The target is the ribosomal subunit interface protein from Marinicella, possibly a single domain of it.

Target sequence: MQIQVNTDHHVKGGDLLKQHVEDLLNGSLNNFKDEVTRIEVYVADENSHKGGDDDLRCTMEARIRGLKPIAVTHHAENIHAAIDGATDRMVRSVRKTVEKRREV

Starting minibinder: SADRLSPATRAEVRRRAEEIARELSREFGDVEVVESPNGNLLLRVRDAPGGIPLLAFIEFLMRGLGMSLEEALAEARRSLVMKLRRLRRAQ

Predicted starting complex, target first:
Amino acid sequence: MQIQVNTDHHVKGGDLLKQHVEDLLNGSLNNFKDEVTRIEVYVADENSHKGGDDDLRCTMEARIRGLKPIAVTHHAENIHAAIDGATDRMVRSVRKTVEKRREV
Amino acid sequence: SADRLSPATRAEVRRRAEEIARELSREFGDVEVVESPNGNLLLRVRDAPGGIPLLAFIEFLMRGLGMSLEEALAEARRSLVMKLRRLRRAQ
Repeated sequence: MQIQVNTDHHVKGGDLLKQHVEDLLNGSLNNFKDEVTRIEVYVADENSHKGGDDDLRCTMEARIRGLKPIAVTHHAENIHAAIDGATDRMVRSVRKTVEKRREV
Repeated sequence: SADRLSPATRAEVRRRAEEIARELSREFGDVEVVESPNGNLLLRVRDAPGGIPLLAFIEFLMRGLGMSLEEALAEARRSLVMKLRRLRRAQ
């Protein structure tokens, strides 16, 4: 499973953040490692100038063998919470889609 | 190298992770610490996929965001609580 992490320039952490995201996704999607080929992760500070409670957005897109891509989004007050919430949404969506195919 | 958590810091993280798992198991049930094949520590709900890869997370919080070890451990605990509450709501 290939993982690409993209951050806007306001997002801190650099390679340490990328390593954390890679470890998190590899662990969280281990049961689907034969199906999920690539995950693209996008983290941005969407509302820094508006003063909202959930200023960070994490979007993930997963490419799954033989299926349409899955995309999820989660907002949170800090970057690691946004990533963690998006990861949980991705795991749920991948499970539903892959398990539905396996029933056929 | 200086880019990795020291053995003493890793040991403290493990000890604290086990305490956090016991505390949160009283409220959320079946929280555990699991060692992964690559030497990471997963703080997770039993039988749930994934979890928090705690050593990498603590390293990111300390070296990437400048937190002290105590601040990083407190933030990791908070992050797990938020995750557990989110997972419960999705059930």

All structures and binding effects described here are computed predictions, not measurements.

## Round 1: Positions 40 and 83

What happens if the binder takes two substitutions, asparagine 40 to glutamate and lysine 83 to glycine? Asn40 grazes target Asp23, while Lys83, in binder helix 3, forms salt bridges with target Asp84 and Asp88.

The pair is predicted to destabilize the complex severely, and no reliable binding mode emerges. Lost salt bridges, a helix loosened by glycine or a new negative charge near Asp23 could each contribute.

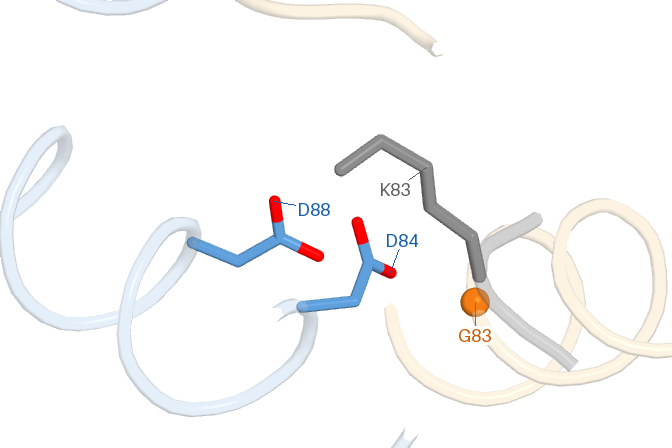
Lysine 83 to glycine, overlaid on the earlier pose near target Asp84 and Asp88, with the old side chain gray, the new one orange and target residues blue. The close-ups each come from a single predicted structure, whose polar contacts are dashed; the text counts only contacts that most of the models share.

## Round 2: Position 57

What about phenylalanine 57 to leucine? In binder helix 2, Phe57 rests against target His20 and His80.

Predicted stability is essentially unchanged, so the running best stands. Leucine keeps only His80, and the binder shifts, gaining contacts with target Gly13, Asn78 and Ile79 while loosening at Leu16, Asp23 and Leu24. These may cancel out.

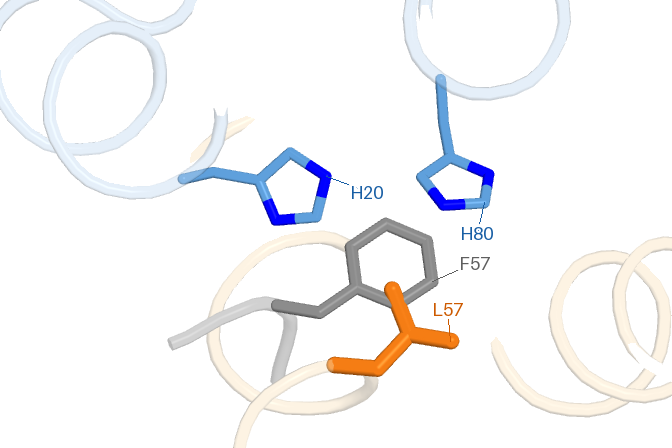
Phenylalanine 57 to leucine, with target His20 and His80.

## Round 3: Positions 40 and 83

How does the binder fare with asparagine 40 to lysine and lysine 83 to arginine? Asn40 lies at the edge of target Asp23, and Lys83 pairs with Asp84 and Asp88.

Together they are predicted to destabilize the complex. Lys40 finds no lasting partner, Arg83 only brushes target Leu24, and binder Arg86 loses its bridge to Asp84. Keeping a positive charge at 83 does not guarantee the pairing, though either substitution could be responsible.

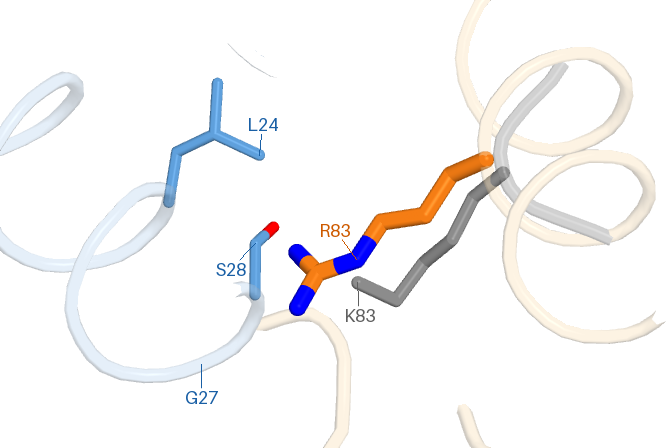
Lysine 83 to arginine, with the old binder overlaid on the new pose near target Leu24, Gly27 and Ser28.

## Round 4: Position 60

What does one hydroxyl do, in phenylalanine 60 to tyrosine? Phe60, in binder helix 2, lies against target Gly13, Leu16 and Leu17.

This substitution is predicted to stabilize the complex and enters the running best. Tyr60 keeps all three contacts and also reaches target His80. The ring probably preserves the hydrophobic fit while its polar tip extends it.

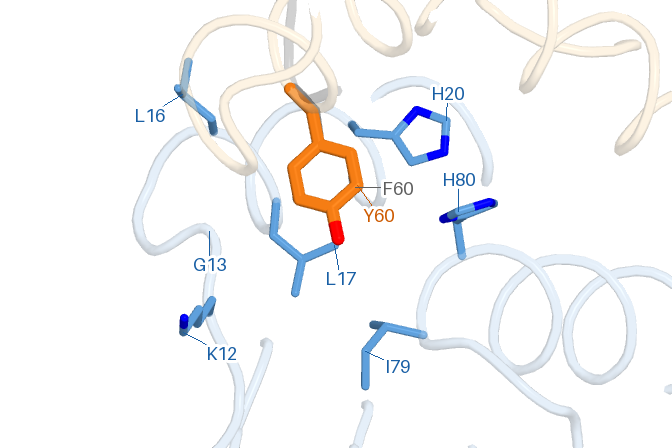
Phenylalanine 60 to tyrosine, with target Gly13, Leu16, Leu17 and His80.

## Round 5: Position 53

What follows from proline 53 to threonine? This binder loop residue nestles against target His20, Asp23 and Leu24.

The prediction is a strongly destabilized complex. Thr53 retains only Asp23, although binder Tyr60 gains target Ile79. Proline's compact, nonpolar ring likely both fits this surface and holds the loop in shape.

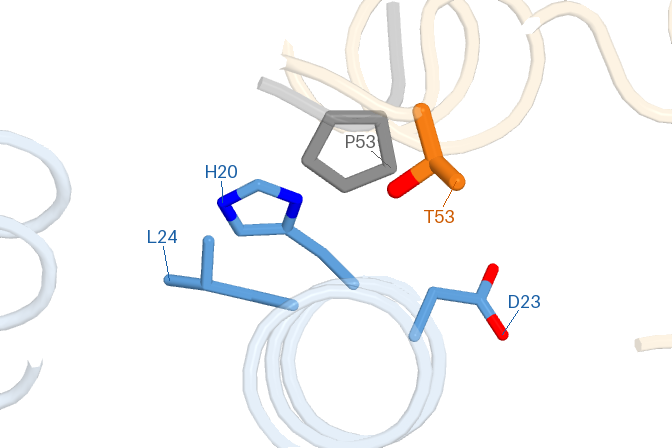
Proline 53 to threonine, with target His20, Asp23 and Leu24.

## Round 6: Position 86

And arginine 86 to isoleucine? From binder helix 3, Arg86 bridges target Asp84 and Asp88 and lies over Gly85.

This one change is predicted to destabilize the complex greatly, leaving the binder's placement uncertain. Isoleucine is short and uncharged, so the likely cause is the loss of both salt bridges.

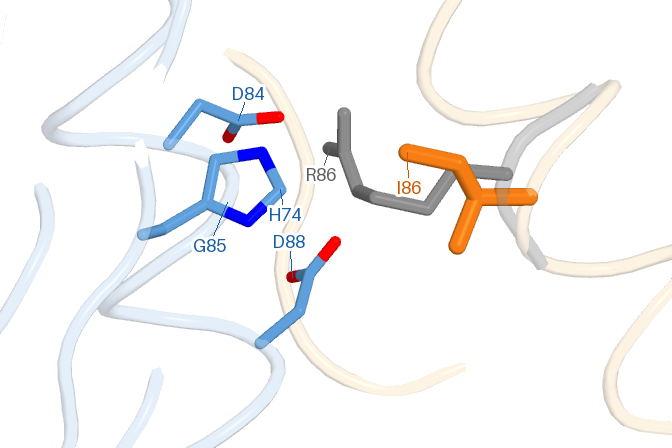
Arginine 86 to isoleucine, overlaid on the earlier pose near target Asp84, Gly85 and Asp88.

## Round 7: Positions 55 and 57

What if leucine 55 to tyrosine accompanies phenylalanine 57 to leucine? Binder Leu55 has no persistent target contact, while Phe57 touches target His20 and His80.

The combination is predicted to stabilize the complex, and both substitutions carry forward. Leu57 now holds both histidines, Tyr55 stays off the target, and binder Ser79 gains a hydrogen bond to His80. Subtle repacking may be the reason. Leu57 was neutral before Tyr60 arrived, but that does not isolate Tyr55's part.

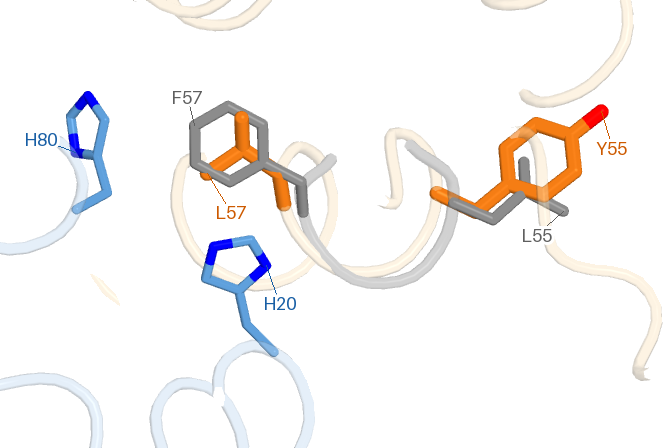
Phenylalanine 57 to leucine and leucine 55 to tyrosine, with target His20 and His80.

## Round 8: Positions 61 and 79

What comes of leucine 61 to serine with serine 79 to threonine? Both binder residues meet target His80, Leu61 by packing and Ser79 through a hydrogen bond.

A large destabilization of the complex is predicted. Ser61 hardly reaches His80, Thr79 loses the bond, and the binder moves, pulling Pro53 from target Asp23 and Leu24 and Tyr60 from Gly13. The residues around His80 seem to position the whole binder.

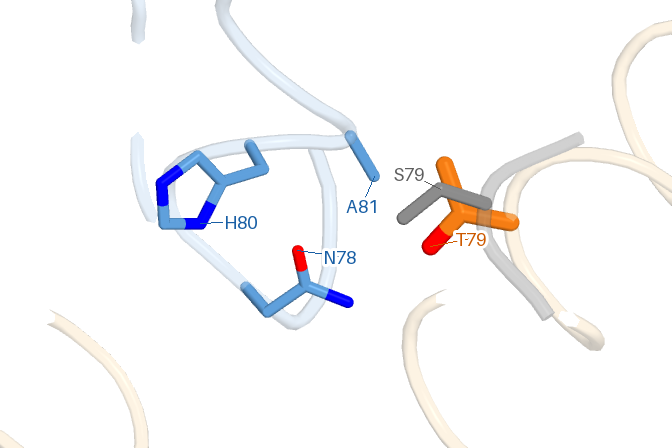
Serine 79 to threonine, with target Asn78, His80 and Ala81.

## Round 9: Positions 40 and 53

How do asparagine 40 to histidine and proline 53 to phenylalanine play out? In the running best, Asn40 hydrogen-bonds to target Asp23, and Pro53 covers His20, Asp23 and Leu24.

They are predicted to destabilize the complex sharply. His40 touches Asp23 without the hydrogen bond, and Phe53 trades His20 for Gly27. Binder Tyr60's new bond to the backbone of target Lys12 apparently cannot compensate. As with threonine, losing proline's shape may matter.

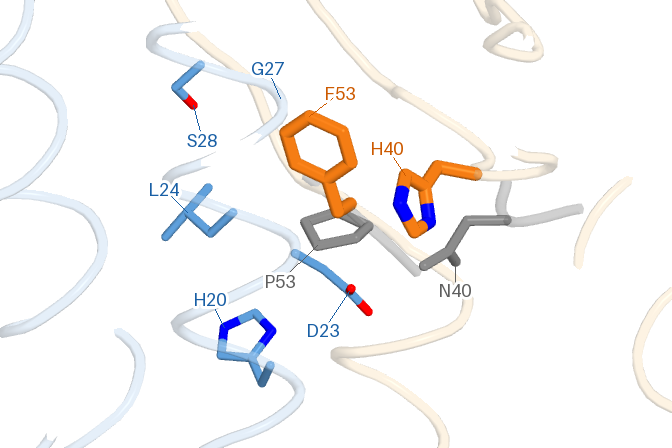
Proline 53 to phenylalanine and asparagine 40 to histidine, with target His20, Asp23, Leu24 and Gly27.

## Round 10: Positions 56 and 78

What should we expect from alanine 56 to leucine and arginine 78 to leucine? Binder Ala56 sits against target His20, and Arg78 forms a salt bridge with target Glu77.

The complex is predicted to be destabilized. Leu56 spreads over Gln19, His20 and Asp23, while Leu78 leaves the target. Crowding at 56 or the missing bridge may outweigh the wider contact.

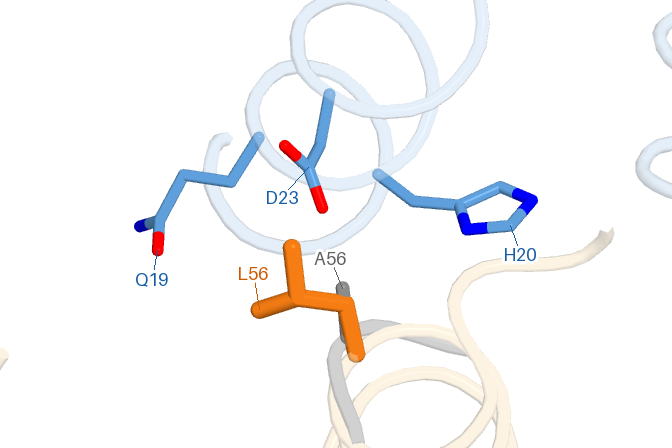
Alanine 56 to leucine, with target Gln19, His20 and Asp23.

## Round 11: Positions 4 and 83

What about arginine 4 to histidine with lysine 83 to aspartate? Binder Arg4 skims target Leu16, and Lys83 bridges Asp84 and Asp88.

No dependable pose results, and the pair is predicted to destabilize the complex heavily. Repulsion between the binder's new aspartate and the target's two is the likeliest explanation.

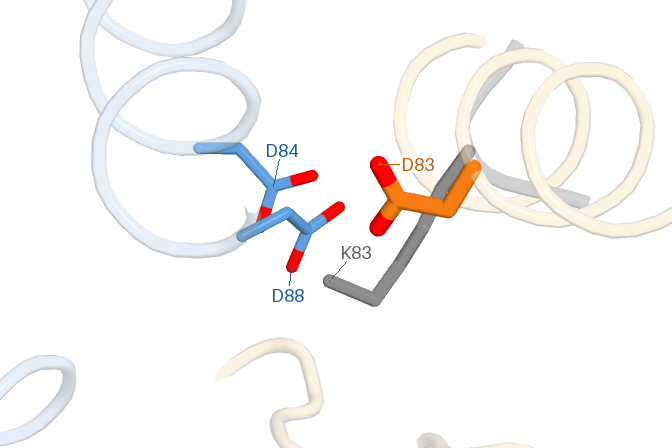
Lysine 83 to aspartate, overlaid on the earlier pose near target Asp84 and Asp88.

## Round 12: Positions 50, 60 and 86

Where do glycine 50 to leucine, tyrosine 60 to tryptophan and arginine 86 to tyrosine lead? Binder Gly50 lightly touches target Gly27 and Ser28, Tyr60 covers Gly13, Leu16 and Leu17, and Arg86 pairs with Asp84 and Asp88.

The three are predicted to destabilize the complex drastically, with no trustworthy placement. Losing Arg86 could suffice, as round 6 suggests, so tryptophan cannot be judged separately.

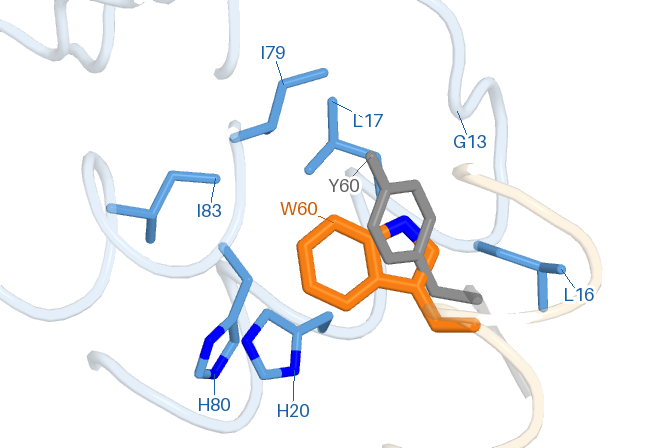
Tyrosine 60 to tryptophan, with target Gly13, Leu16 and Leu17.

## Round 13: Position 60

How does tyrosine 60 to serine compare? The binder's ring lies across target Gly13, Leu16 and Leu17.

Serine is predicted to destabilize the complex profoundly, and the binding mode becomes uncertain. It keeps a hydroxyl but lacks the ring, which suggests that covering this hydrophobic patch is the position's main job.

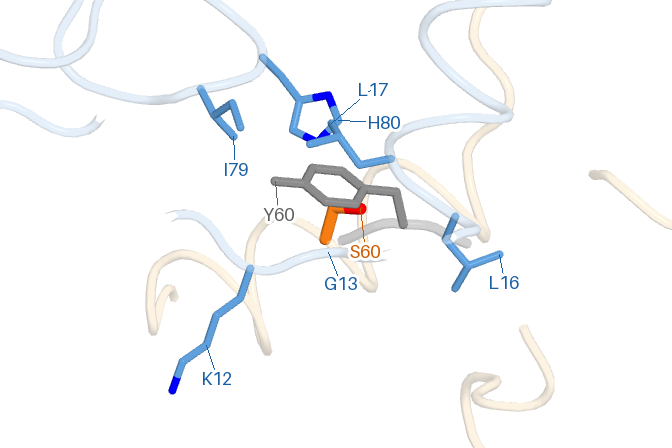
Tyrosine 60 to serine, with target Gly13, Leu16 and Leu17.

## Round 14: Positions 65 and 75

What is the effect of leucine 65 to phenylalanine and glutamate 75 to arginine? Binder Leu65 leans on target Lys12, and Glu75 hydrogen-bonds to Asn78 and His80.

Major destabilization of the complex is predicted. Phe65 adds target Ile79 and binder Asn38 bonds to Asp23, but Arg75 merely rests against His80. The two lost hydrogen bonds are a plausible cause, since arginine cannot replace glutamate as an acceptor.

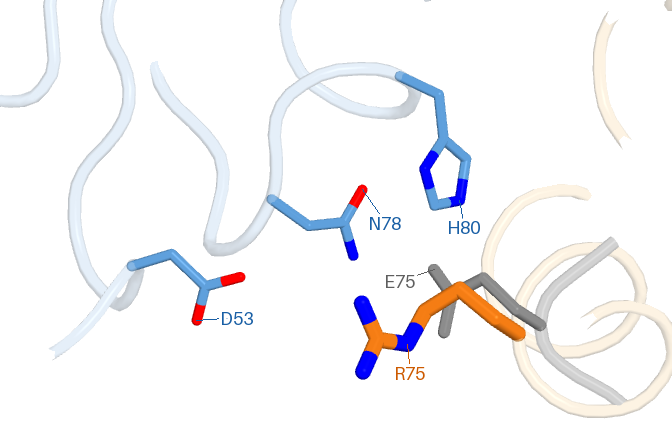
Glutamate 75 to arginine, with target Asn78 and His80.

## Round 15: Position 4

What does arginine 4 to leucine do? This binder loop residue only grazes target Leu16.

It is predicted to leave the complex about as stable as before, and is not adopted. Leu4 has no lasting target contact, so the position appears peripheral, pointing again to position 83 in round 11.

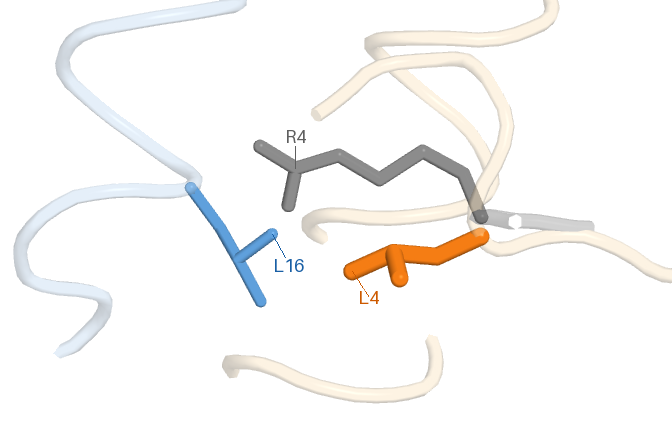
Arginine 4 to leucine, with target Leu16.

## Round 16: Positions 56, 57 and 65

What happens with alanine 56 to arginine, leucine 57 to tyrosine and leucine 65 to glutamate? Along binder helix 2, Ala56 touches target His20, Leu57 touches His20 and His80, and Leu65 touches Lys12.

This set is predicted to destabilize the complex substantially. Arg56 gains a hydrogen bond to Gln19 and a salt bridge to Asp23, Tyr57 keeps both histidines, and Glu65 brushes Ile79. However, binder Glu75 loses His80 and Arg78 loses Glu77. The added bulk may disturb how helix 3 sits.

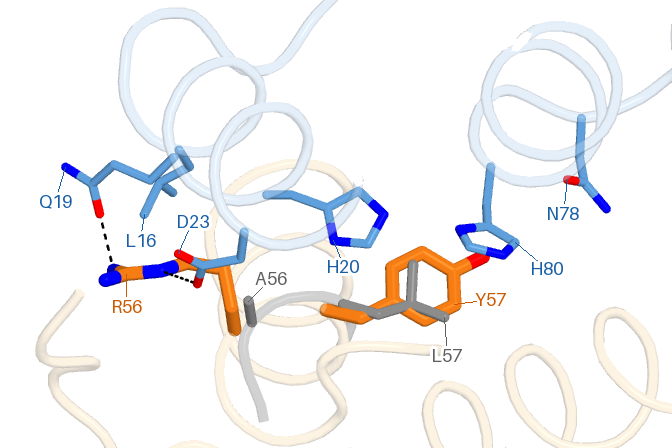
Alanine 56 to arginine and leucine 57 to tyrosine, with target Gln19, His20, Asp23 and His80.

## Round 17: Positions 3, 65 and 80

What about aspartate 3 to serine, leucine 65 to glutamine and leucine 80 to methionine? Of these binder residues, only Leu65 steadily touches the target, at Lys12.

The trio is predicted to stabilize the complex and becomes the running best. Ser3 and Met80 stay off the target, Gln65 skims Lys12 and Ile79, and binder Arg78 loses its bridge to Glu77. The contacts do not explain the gain.

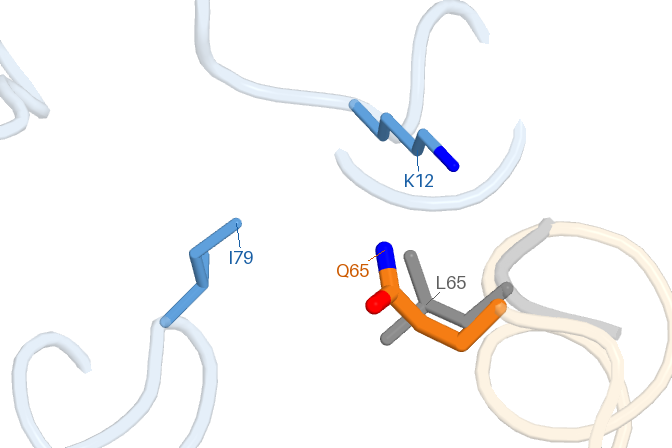
Leucine 65 to glutamine, with target Lys12 and Ile79.

## What this target wants

The best design overall comes from round 17 and carries Ser3, Tyr55, Leu57, Tyr60, Gln65 and Met80. Its complex is confidently modelled and predicted to be far more stable than the starting one.

Final minibinder: SASRLSPATRAEVRRRAEEIARELSREFGDVEVVESPNGNLLLRVRDAPGGIPLYALIEYLMRGQGMSLEEALAEARRSMVMKLRRLRRAQ

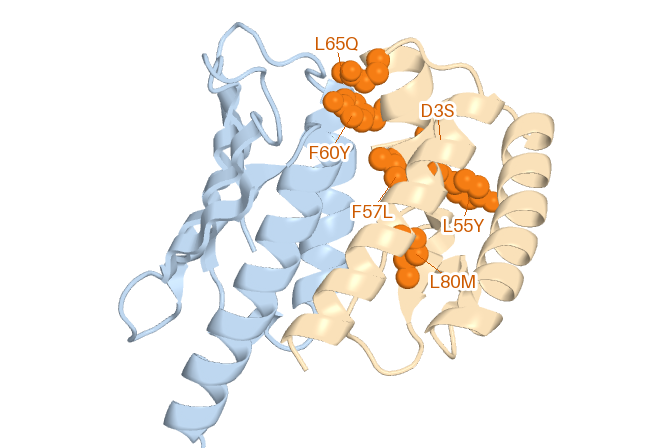
The final complex, with the target pale blue, the binder pale orange and side chains that differ from the start as orange spheres.

The predictions favor an aromatic ring at binder position 60, tyrosine over phenylalanine, to cover target Gly13, Leu16 and Leu17. They favor proline at 53 against His20, Asp23 and Leu24, and positive charges facing Asp84 and Asp88, from Arg86 and probably Lys83.

On evidence from combined substitutions, they also favor surrounding target His80 with hydrophobic Leu57 and Leu61 and hydrogen-bonding Glu75 and Ser79, keeping position 56 small, and retaining Asn40 beside Asp23.

The changes to avoid are removing the ring at 60, replacing Pro53, neutralizing or reversing the charges that face the two aspartates, and adding contacts at the expense of those around His80.